# A nanobody against a low-complexity protein from Cyanophyceae

The target is a low-complexity protein from Cyanophyceae, or possibly one domain of it.

Target sequence: MNGDMLLELYAKGERDFSFANLRGVNLSEVNLCGAIFTRADLVGANLTRTNLWGAKLNETDLTGATLWRANLVGATLHRAILNGAILIRANISQVDLQEAFLMRTDLRLADLTGANLTGANLTGSDLRYANLRLADMTGANLQLADFTGASLAETNLLQTNLIGESSQRRH

Starting nanobody: QLQLVESGGGLVQAGGSMRLSCAASGTISNLAVGWHRQAPGKQRELVAKIVGGFTGYDDSVKGRFTISRDNTKNTVYLQMNSLKVEDTAVYYCAARPPASIDYNYWGQGTQVTVSS

Modelled complex:
């Protein structure tokens, strides 16, 4: 389906876009609050500044998607694939990212306050200047992740694979 | 009150094909329609849906199942090809208006059994 069809259905009250093929779709700057994209294909989609408040993105493929300044507050992304995605300045506070794949994801300046990142794979991710206060990263894979300038107050890092003490010096 | 009646189920050999039909007692063109299945001991799962011109498929059936709708007959079909033993389930047709998350109209189900 294309973006115009999706927006037409959304305007008519449809919220369930599970399984949709939305590869490379442009949905920038639109309101998709409460939309359900469970197991949808959003590979390479443009979601710049998109309102995804409370969206359900479980097991969604967002590989290489652009989510610059997107609003994902309260969204669920359990086991979502965000490898190589761009989430610079995204609001992902209180988001459920449990077991998500975030390899080489650009999270610079993102708001991850209170996010659930338990069991997530953040290998090689860029978290510079991100807000991780109160985030739960229990069991996350943080190998090669860059936390320079990140806020880590009250962040749960138990059972992580951080290299040395570098992440803790960045509080 | 919209009623949905499934037909076309039965016994089929693995690798075979089967077509399910879901006949509606009224207009379905403005409804979301889904095929759900429930295997023994498992939770019911949505496997295919049609909403307007949009079709969606679970990964377990993608490329093998095709949902279609004939609005003049108020009927939704599920063409199932390359059937596997794990496709064995009771298949339910369900419908909902776009404003509802919950499916409000359910058929009684039709059994599909795939033998090896």

Every structure and outcome here comes from a computed prediction, not a measurement.

Round 1. Were the binder to take on Tyr57Trp and Arg96Asn, the predicted result would be a loss of binding. Tyr57, in CDR2, only grazes target Phe19, whereas Arg96, in CDR3, forms salt bridges with target Glu14 and Asp16. The variant cannot be placed reliably on the target, plausibly because neutral asparagine cannot replace those charge pairs. The starting design remains the reference, the best design so far and the base for the next round.

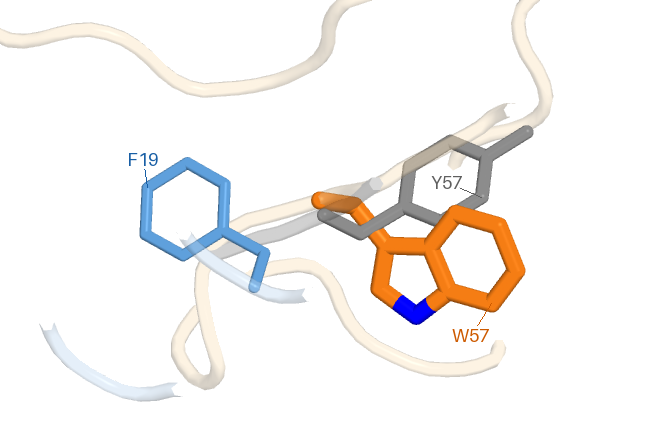
Tyr57Trp is overlaid on the reference pose near target Phe19, with the old side chain gray, the new one orange and the target blue. Each close-up shows one of several predicted models, with close polar atoms joined by dashes; some don't hold up in repeat predictions, and the text doesn't count them.

Round 2. With Phe54Ala and Ile101Trp, predicted affinity decreases. In CDR2, the ring of Phe54 rests against target Met1, Phe17 and Ala20, while Ile101 in CDR3 just reaches target Ile36. No dependable complex emerges. Alanine probably leaves a hydrophobic patch uncovered, though the bulky tryptophan may also interfere, and both mutations are dropped.

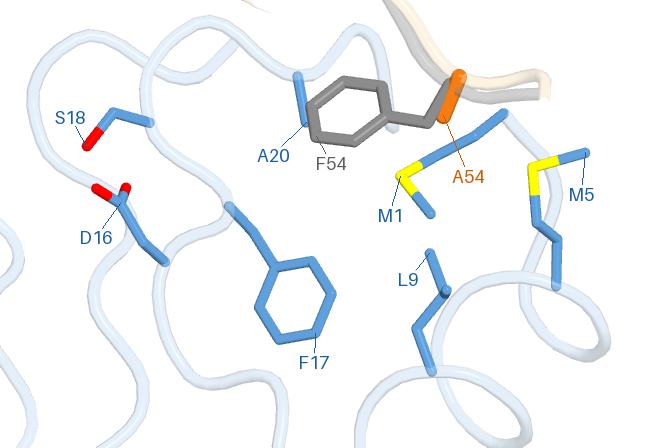
Phe54Ala is overlaid on the reference pose among target residues including Met1, Phe17 and Ala20.

Round 3. Under Lys49Asp and Pro98Ile, computed affinity moves downward. Lys49, in CDR2, makes a salt bridge with target Asp16 and hydrogen bonds to the backbone of Asp16 and Ser18. Pro98, in CDR3, merely skims target Lys12 through Arg15. The variant's position is uncertain, but aspartate cannot donate those hydrogen bonds and would likely repel Asp16. The reference stands.

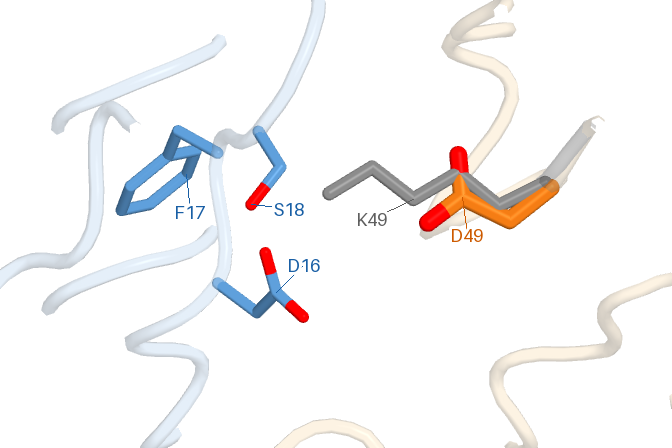
Lys49Asp is overlaid on the reference pose beside target Asp16, Phe17 and Ser18.

Round 4. When Phe54Val, Tyr57Leu and Arg96Gln are introduced into the reference, modelled binding declines. Valine is hydrophobic but offers less surface than the ring that covers target Met1, Phe17 and Ala20, and glutamine lacks the charge that pairs with target Glu14 and Asp16. Either loss could matter more than the faint contact of binder Tyr57. The variant finds no convincing placement and is discarded.

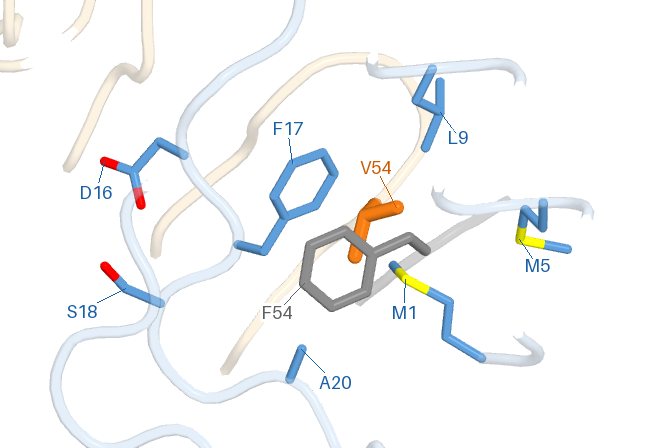
Phe54Val is shown with target residues including Met1, Leu9, Phe17 and Ala20.

Round 5. Taken as a pair, Val51Phe and Gly56Ile are predicted to make the binder hold less tightly than the reference. Both sites lie in CDR2, where Val51 brushes target Leu9 and Glu14, and Gly56 brushes target Phe19. A light contact need not mean spare room, and these much larger side chains may crowd the interface. There is no trustworthy pose to confirm this, and neither is kept.

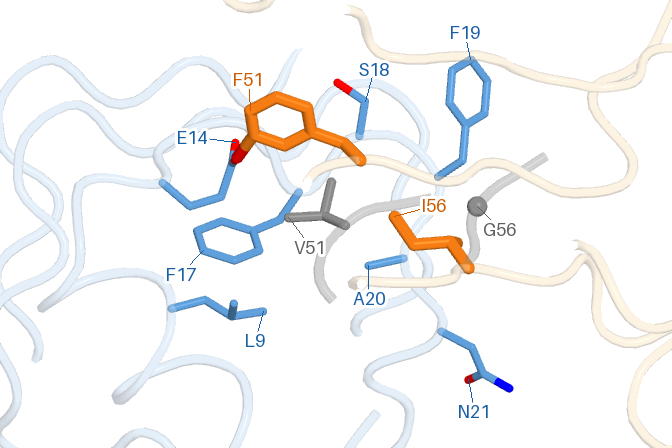
Val51Phe and Gly56Ile are shown with target residues including Leu9, Glu14 and Phe19.

Round 6. Were the binder to take on Gly52Glu and Ala99Thr, the predicted result would be an improvement in binding. Gly52, in CDR2, has no steady partner, but glutamate lies against Leu9 and forms a salt bridge with Lys12, both in a helical part of the target. Thr99, in CDR3, only grazes target Lys12 and Gly13. Elsewhere, binder Lys49 adds a hydrogen bond to target Ser18, and binder Ile101 settles onto target Ile36. The new charge pair is a plausible cause, though it is not tested alone. This variant becomes the reference.

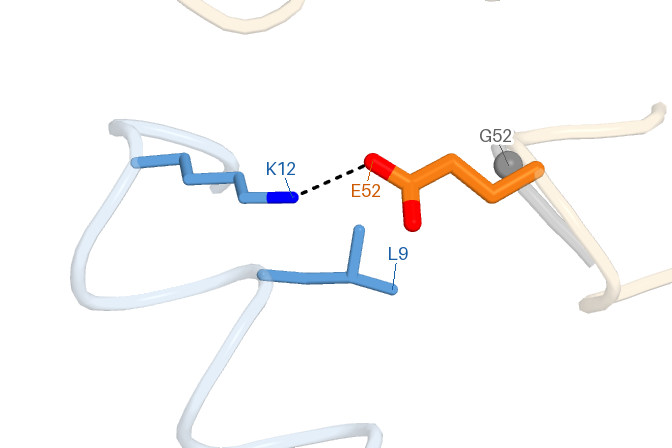
Gly52Glu is shown with target Leu9 and Lys12.

Round 7. With Gly56Ala, Pro98Arg and Ile101Leu, affinity is expected to increase. Ala56 sets a methyl group against target Phe19, which glycine hardly reaches, suggesting that a small addition fits where isoleucine may not. Arg98 lies along target Lys12 and Glu14, making fuller contact than proline, and Leu101 preserves the contact with target Ile36. Their separate contributions are unknown, and all three pass into the new reference.

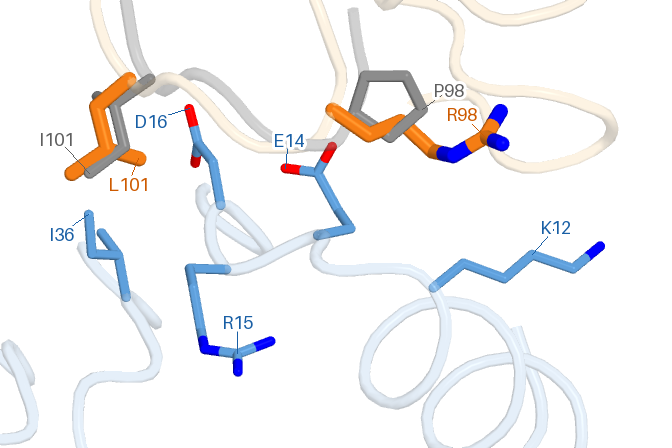
Pro98Arg and Ile101Leu are shown with target residues including Lys12, Glu14 and Ile36.

Round 8. Under Asp58Trp and Thr99Leu, predicted affinity falls. Asp58, in CDR2, forms a salt bridge with target Arg39, which tryptophan gives up while leaning on target Phe19. Leu99 meets target Gly13, and binder Asp59 takes over the pairing with Arg39. The added hydrophobic bulk and the substitute bridge apparently do not match the original arrangement, so the reference stays.

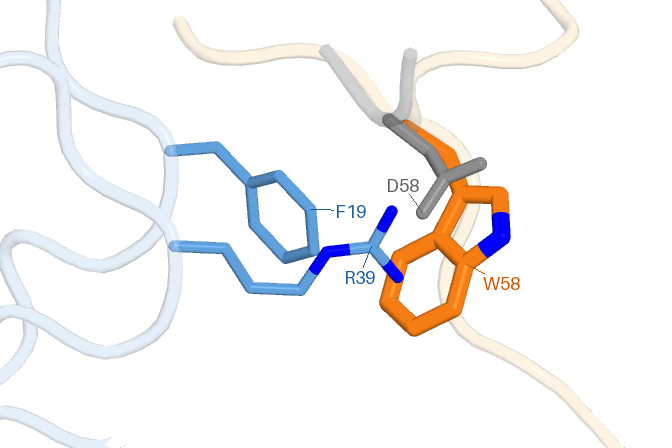
Asp58Trp is shown with target Phe19 and Arg39.

Round 9. When Arg96Ser and Arg98Glu enter the reference, modelled binding declines sharply. The binder loses both the arginine that bridges to target Glu14 and Asp16 and the one that lies along Lys12 and Glu14. No reliable complex results. Removing two positive charges and adding a negative one probably suits this acidic loop poorly, and the pair is rejected.

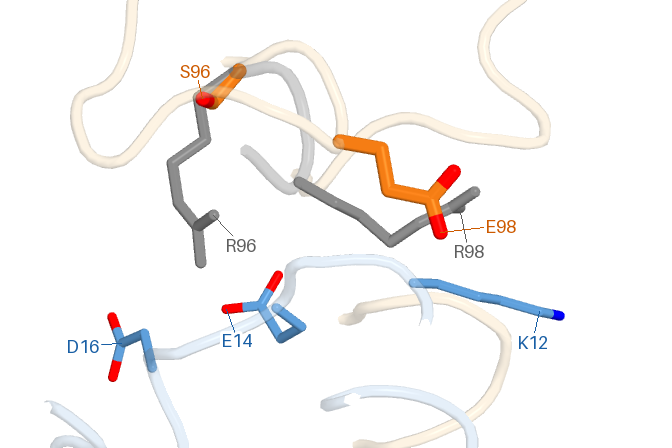
Arg98Glu and Arg96Ser are overlaid on the reference pose near target Lys12, Glu14 and Asp16.

Round 10. The variant with Arg98Leu and Asp102Glu is predicted to bind more tightly than the reference. Leu98 still lies against target Glu14 but gives up the contact with Lys12, so this position seems not to need a positive charge. Binder position 102, in CDR3, has no steady partner before or after, and binder Lys49 loses its extra hydrogen bond to target Ser18. The contacts do not explain the gain. Both mutations are carried forward.

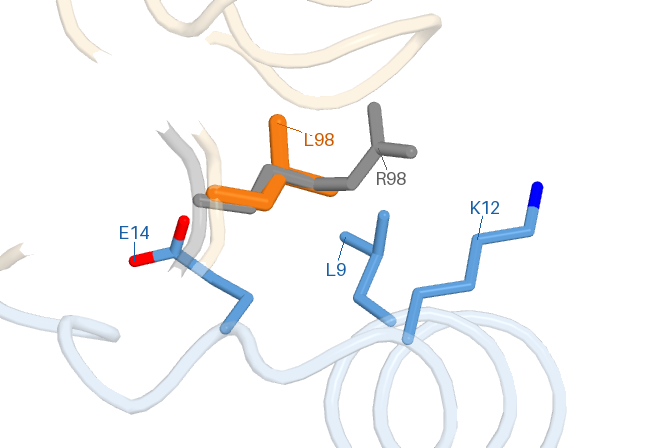
Arg98Leu is shown with target Leu9, Lys12 and Glu14.

Round 11. Were the binder to take on Asn30Asp, Leu98Pro and Thr99Ala, the computed result would be a large loss of binding. Position 30, in CDR1, makes no steady contact either way. Pro98 meets target Glu14 as leucine does, and Ala99 still grazes target Gly13 but no longer Lys12. Binder Lys49 even regains its extra bond to target Ser18, and binder Arg96 picks up a bridge to target Asp16. These contacts leave the loss unexplained, and the variant is dropped.

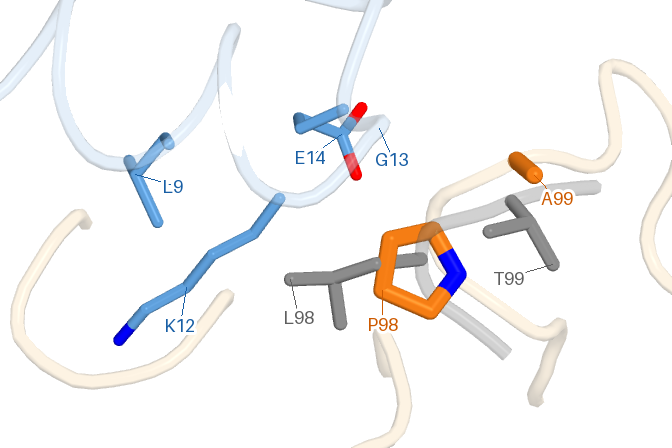
Leu98Pro and Thr99Ala are shown with target Leu9, Lys12, Gly13 and Glu14.

Round 12. With only Leu98Pro and Thr99Ala, affinity is expected to decrease. Pro98 again meets target Glu14, and Ala99 skims target Gly13. Since the contacts change little, the cost may lie in the shape of CDR3, whose backbone proline constrains. The loss is smaller than in round 11, which suggests that Asn30Asp does additional harm in that combination. The reference keeps Leu98 and Thr99.

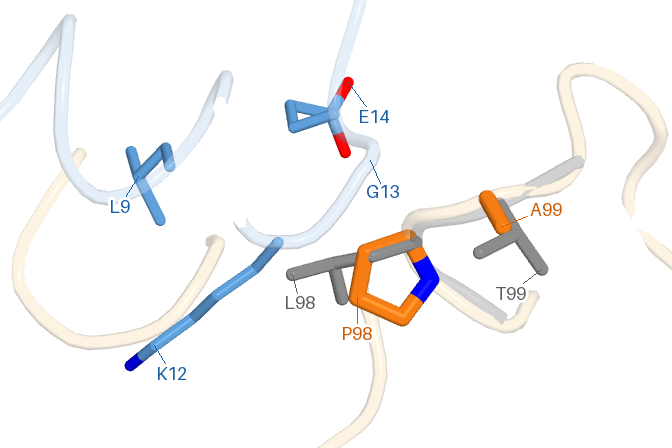
Leu98Pro and Thr99Ala appear beside target Leu9, Lys12, Gly13 and Glu14.

Round 13. Under Val51Ile, Phe54Thr and Leu98Phe, modelled affinity drops steeply. Ile51 keeps target Leu9 and adds Glu14, while Phe98 keeps target Glu14 and adds Leu9 and Lys12. Thr54, however, reaches only target Met1 and Met5, abandoning the Leu9, Phe17 and Ala20 contacts of the ring. As in rounds 2 and 4, losing binder Phe54 is a likely culprit, although it never changes alone. None of the three is kept.

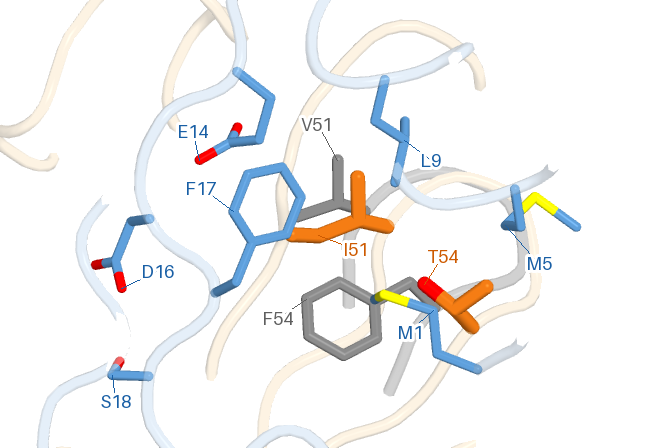
Phe54Thr and Val51Ile are shown with target residues including Met1, Met5, Leu9, Glu14 and Phe17.

Round 14. When Asn30Asp and Ser100Asp are introduced into the reference, predicted binding holds about steady. Neither the CDR1 site nor the CDR3 site has a lasting target contact before or after, which may be why the added charges are tolerated. Any cost of Asn30Asp therefore seems to depend on the accompanying mutations. The reference is unchanged.

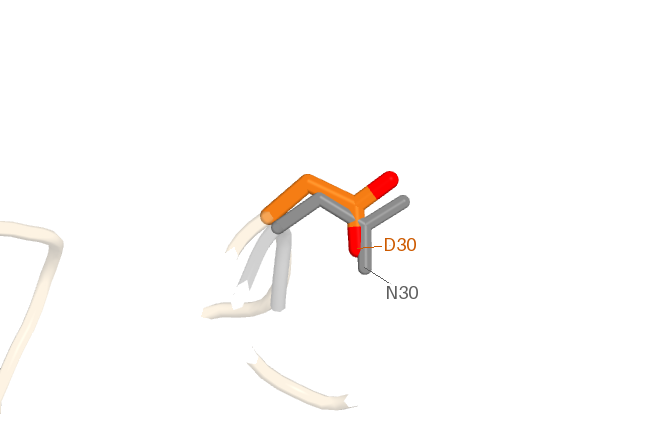
Asn30Asp is shown with no target residue near enough to draw.

Round 15. Taken together, Lys49Ser, Glu52Tyr and Gly53Met are predicted to leave the binder holding far less tightly. Serine is uncharged and probably too short to replace lysine at target Asp16 and Ser18. Tyrosine removes a negative charge near target Glu8 but also the salt bridge to Lys12, and methionine adds bulk where glycine brushes target Met5. With no credible pose, the two lost bridges are only a plausible explanation. The variant is set aside.

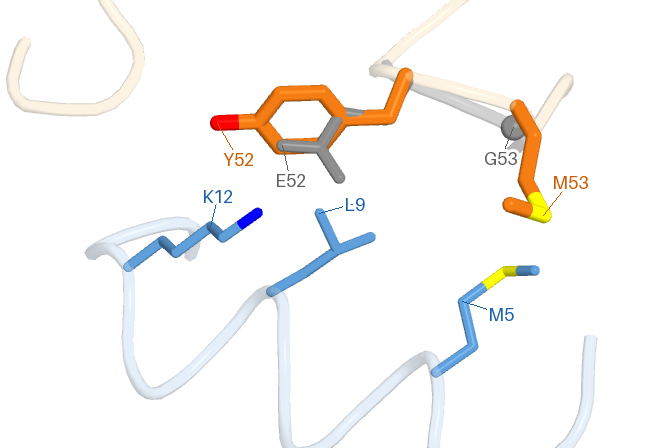
Glu52Tyr and Gly53Met are overlaid on the reference pose near target Met5, Leu9 and Lys12.

Round 16. Were the binder to take on Asn30Gly, Glu52Met and Pro97Arg, the expected result would be weaker binding. Binder positions 30 and 97, the latter in CDR3, make no steady contact in either design. Met52 rests against target Leu9 and Lys12 but cannot form a salt bridge. This suggests that glutamate's attraction to Lys12 outweighs its repulsion from target Glu8, though indirect effects of the other mutations remain possible. The reference stands.

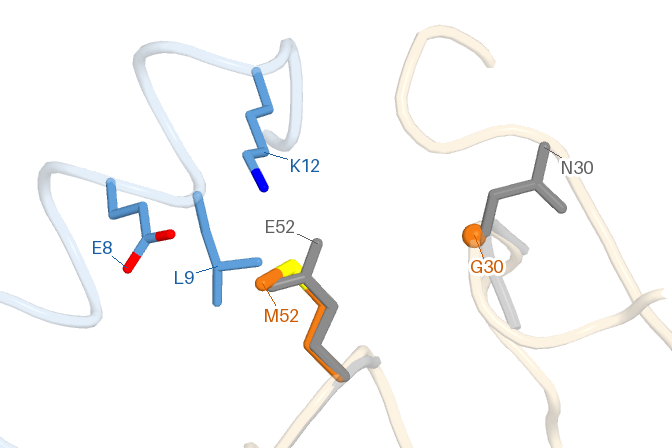
Glu52Met and Asn30Gly are shown with target Glu8, Leu9 and Lys12.

Round 17. With Val51Ser, Gly53Leu and Leu101Ser, predicted affinity decreases greatly. Val51 and Leu101 make hydrophobic contacts with target Leu9 and Ile36, respectively, which small polar serines would struggle to replace. Leucine at binder position 53 may also crowd target Met5 or restrict a backbone that needs glycine. The variant has no well-defined placement and is discarded.

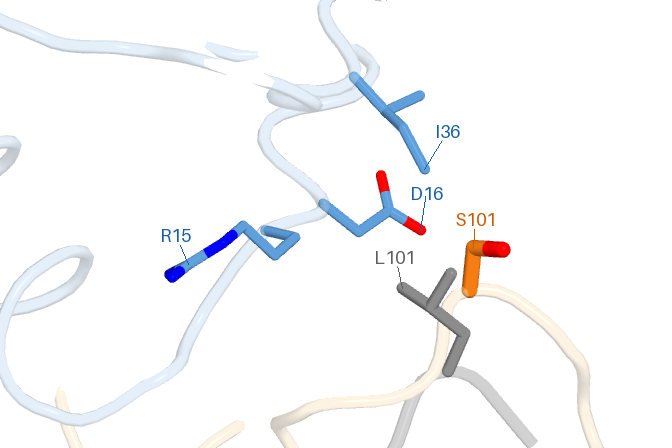
Leu101Ser is shown with target Arg15, Asp16 and Ile36.

Round 18. Under Lys49Trp, Leu98Asn and Leu101Asn, computed affinity moves far downward. Tryptophan cannot reproduce lysine's salt bridge to target Asp16, and polar asparagines replace the leucines that lie against target Glu14 and Ile36. Any of these could contribute, and the predicted complex is too uncertain to show new contacts. All three mutations are dropped.

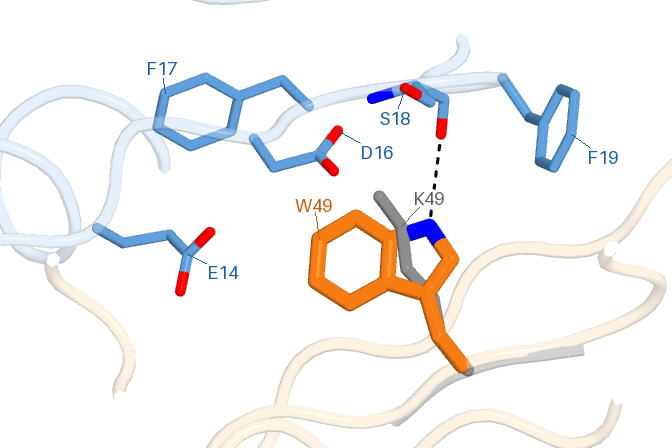
Lys49Trp is shown with target residues including Asp16, Phe17 and Ser18.

The best design overall is the reference from round 10, carrying Gly52Glu, Gly56Ala, Pro98Leu, Ala99Thr, Ile101Leu and Asp102Glu. It is predicted to bind far better than the starting nanobody, with moderate confidence in the modelled interface.

Final sequence: QLQLVESGGGLVQAGGSMRLSCAASGTISNLAVGWHRQAPGKQRELVAKIVEGFTAYDDSVKGRFTISRDNTKNTVYLQMNSLKVEDTAVYYCAARPLTSLEYNYWGQGTQVTVSS

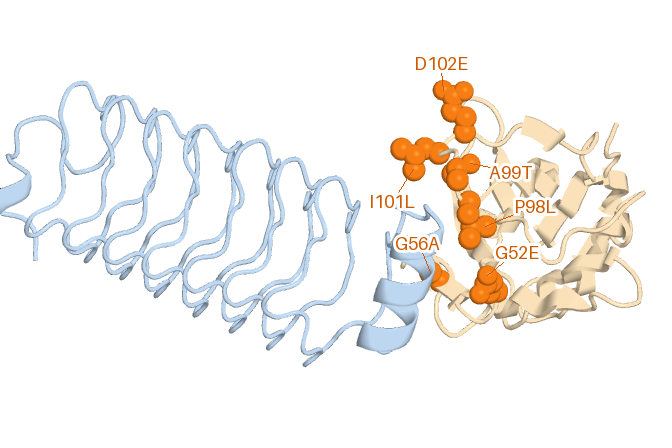
The final complex shows the target in pale blue and the binder in pale orange, with side chains that differ from the start as orange spheres.

The predictions favor a binder that matches this target's charges through CDR2 and CDR3, although the grouped mutations make each position's role an inference. Binder Lys49 pairs with target Asp16 and hydrogen bonds to the nearby backbone, and binder Arg96 pairs with target Glu14. The binder's acidic Glu52 and Asp58 meet target Lys12 and Arg39.

They also favor hydrophobic side chains of suitable size: an aromatic Phe54 over target Met1, Leu9, Phe17 and Ala20, a modest Val51 against target Leu9, a small Ala56 against target Phe19, and an aliphatic Leu101 against target Ile36. Binder Leu98, lying on target Glu14, is favored together with Thr99. The changes to avoid, by these predictions, are removing or reversing the paired charges, shrinking Phe54, making the hydrophobic contacts polar, and placing bulky side chains at binder positions 51, 53 or 56.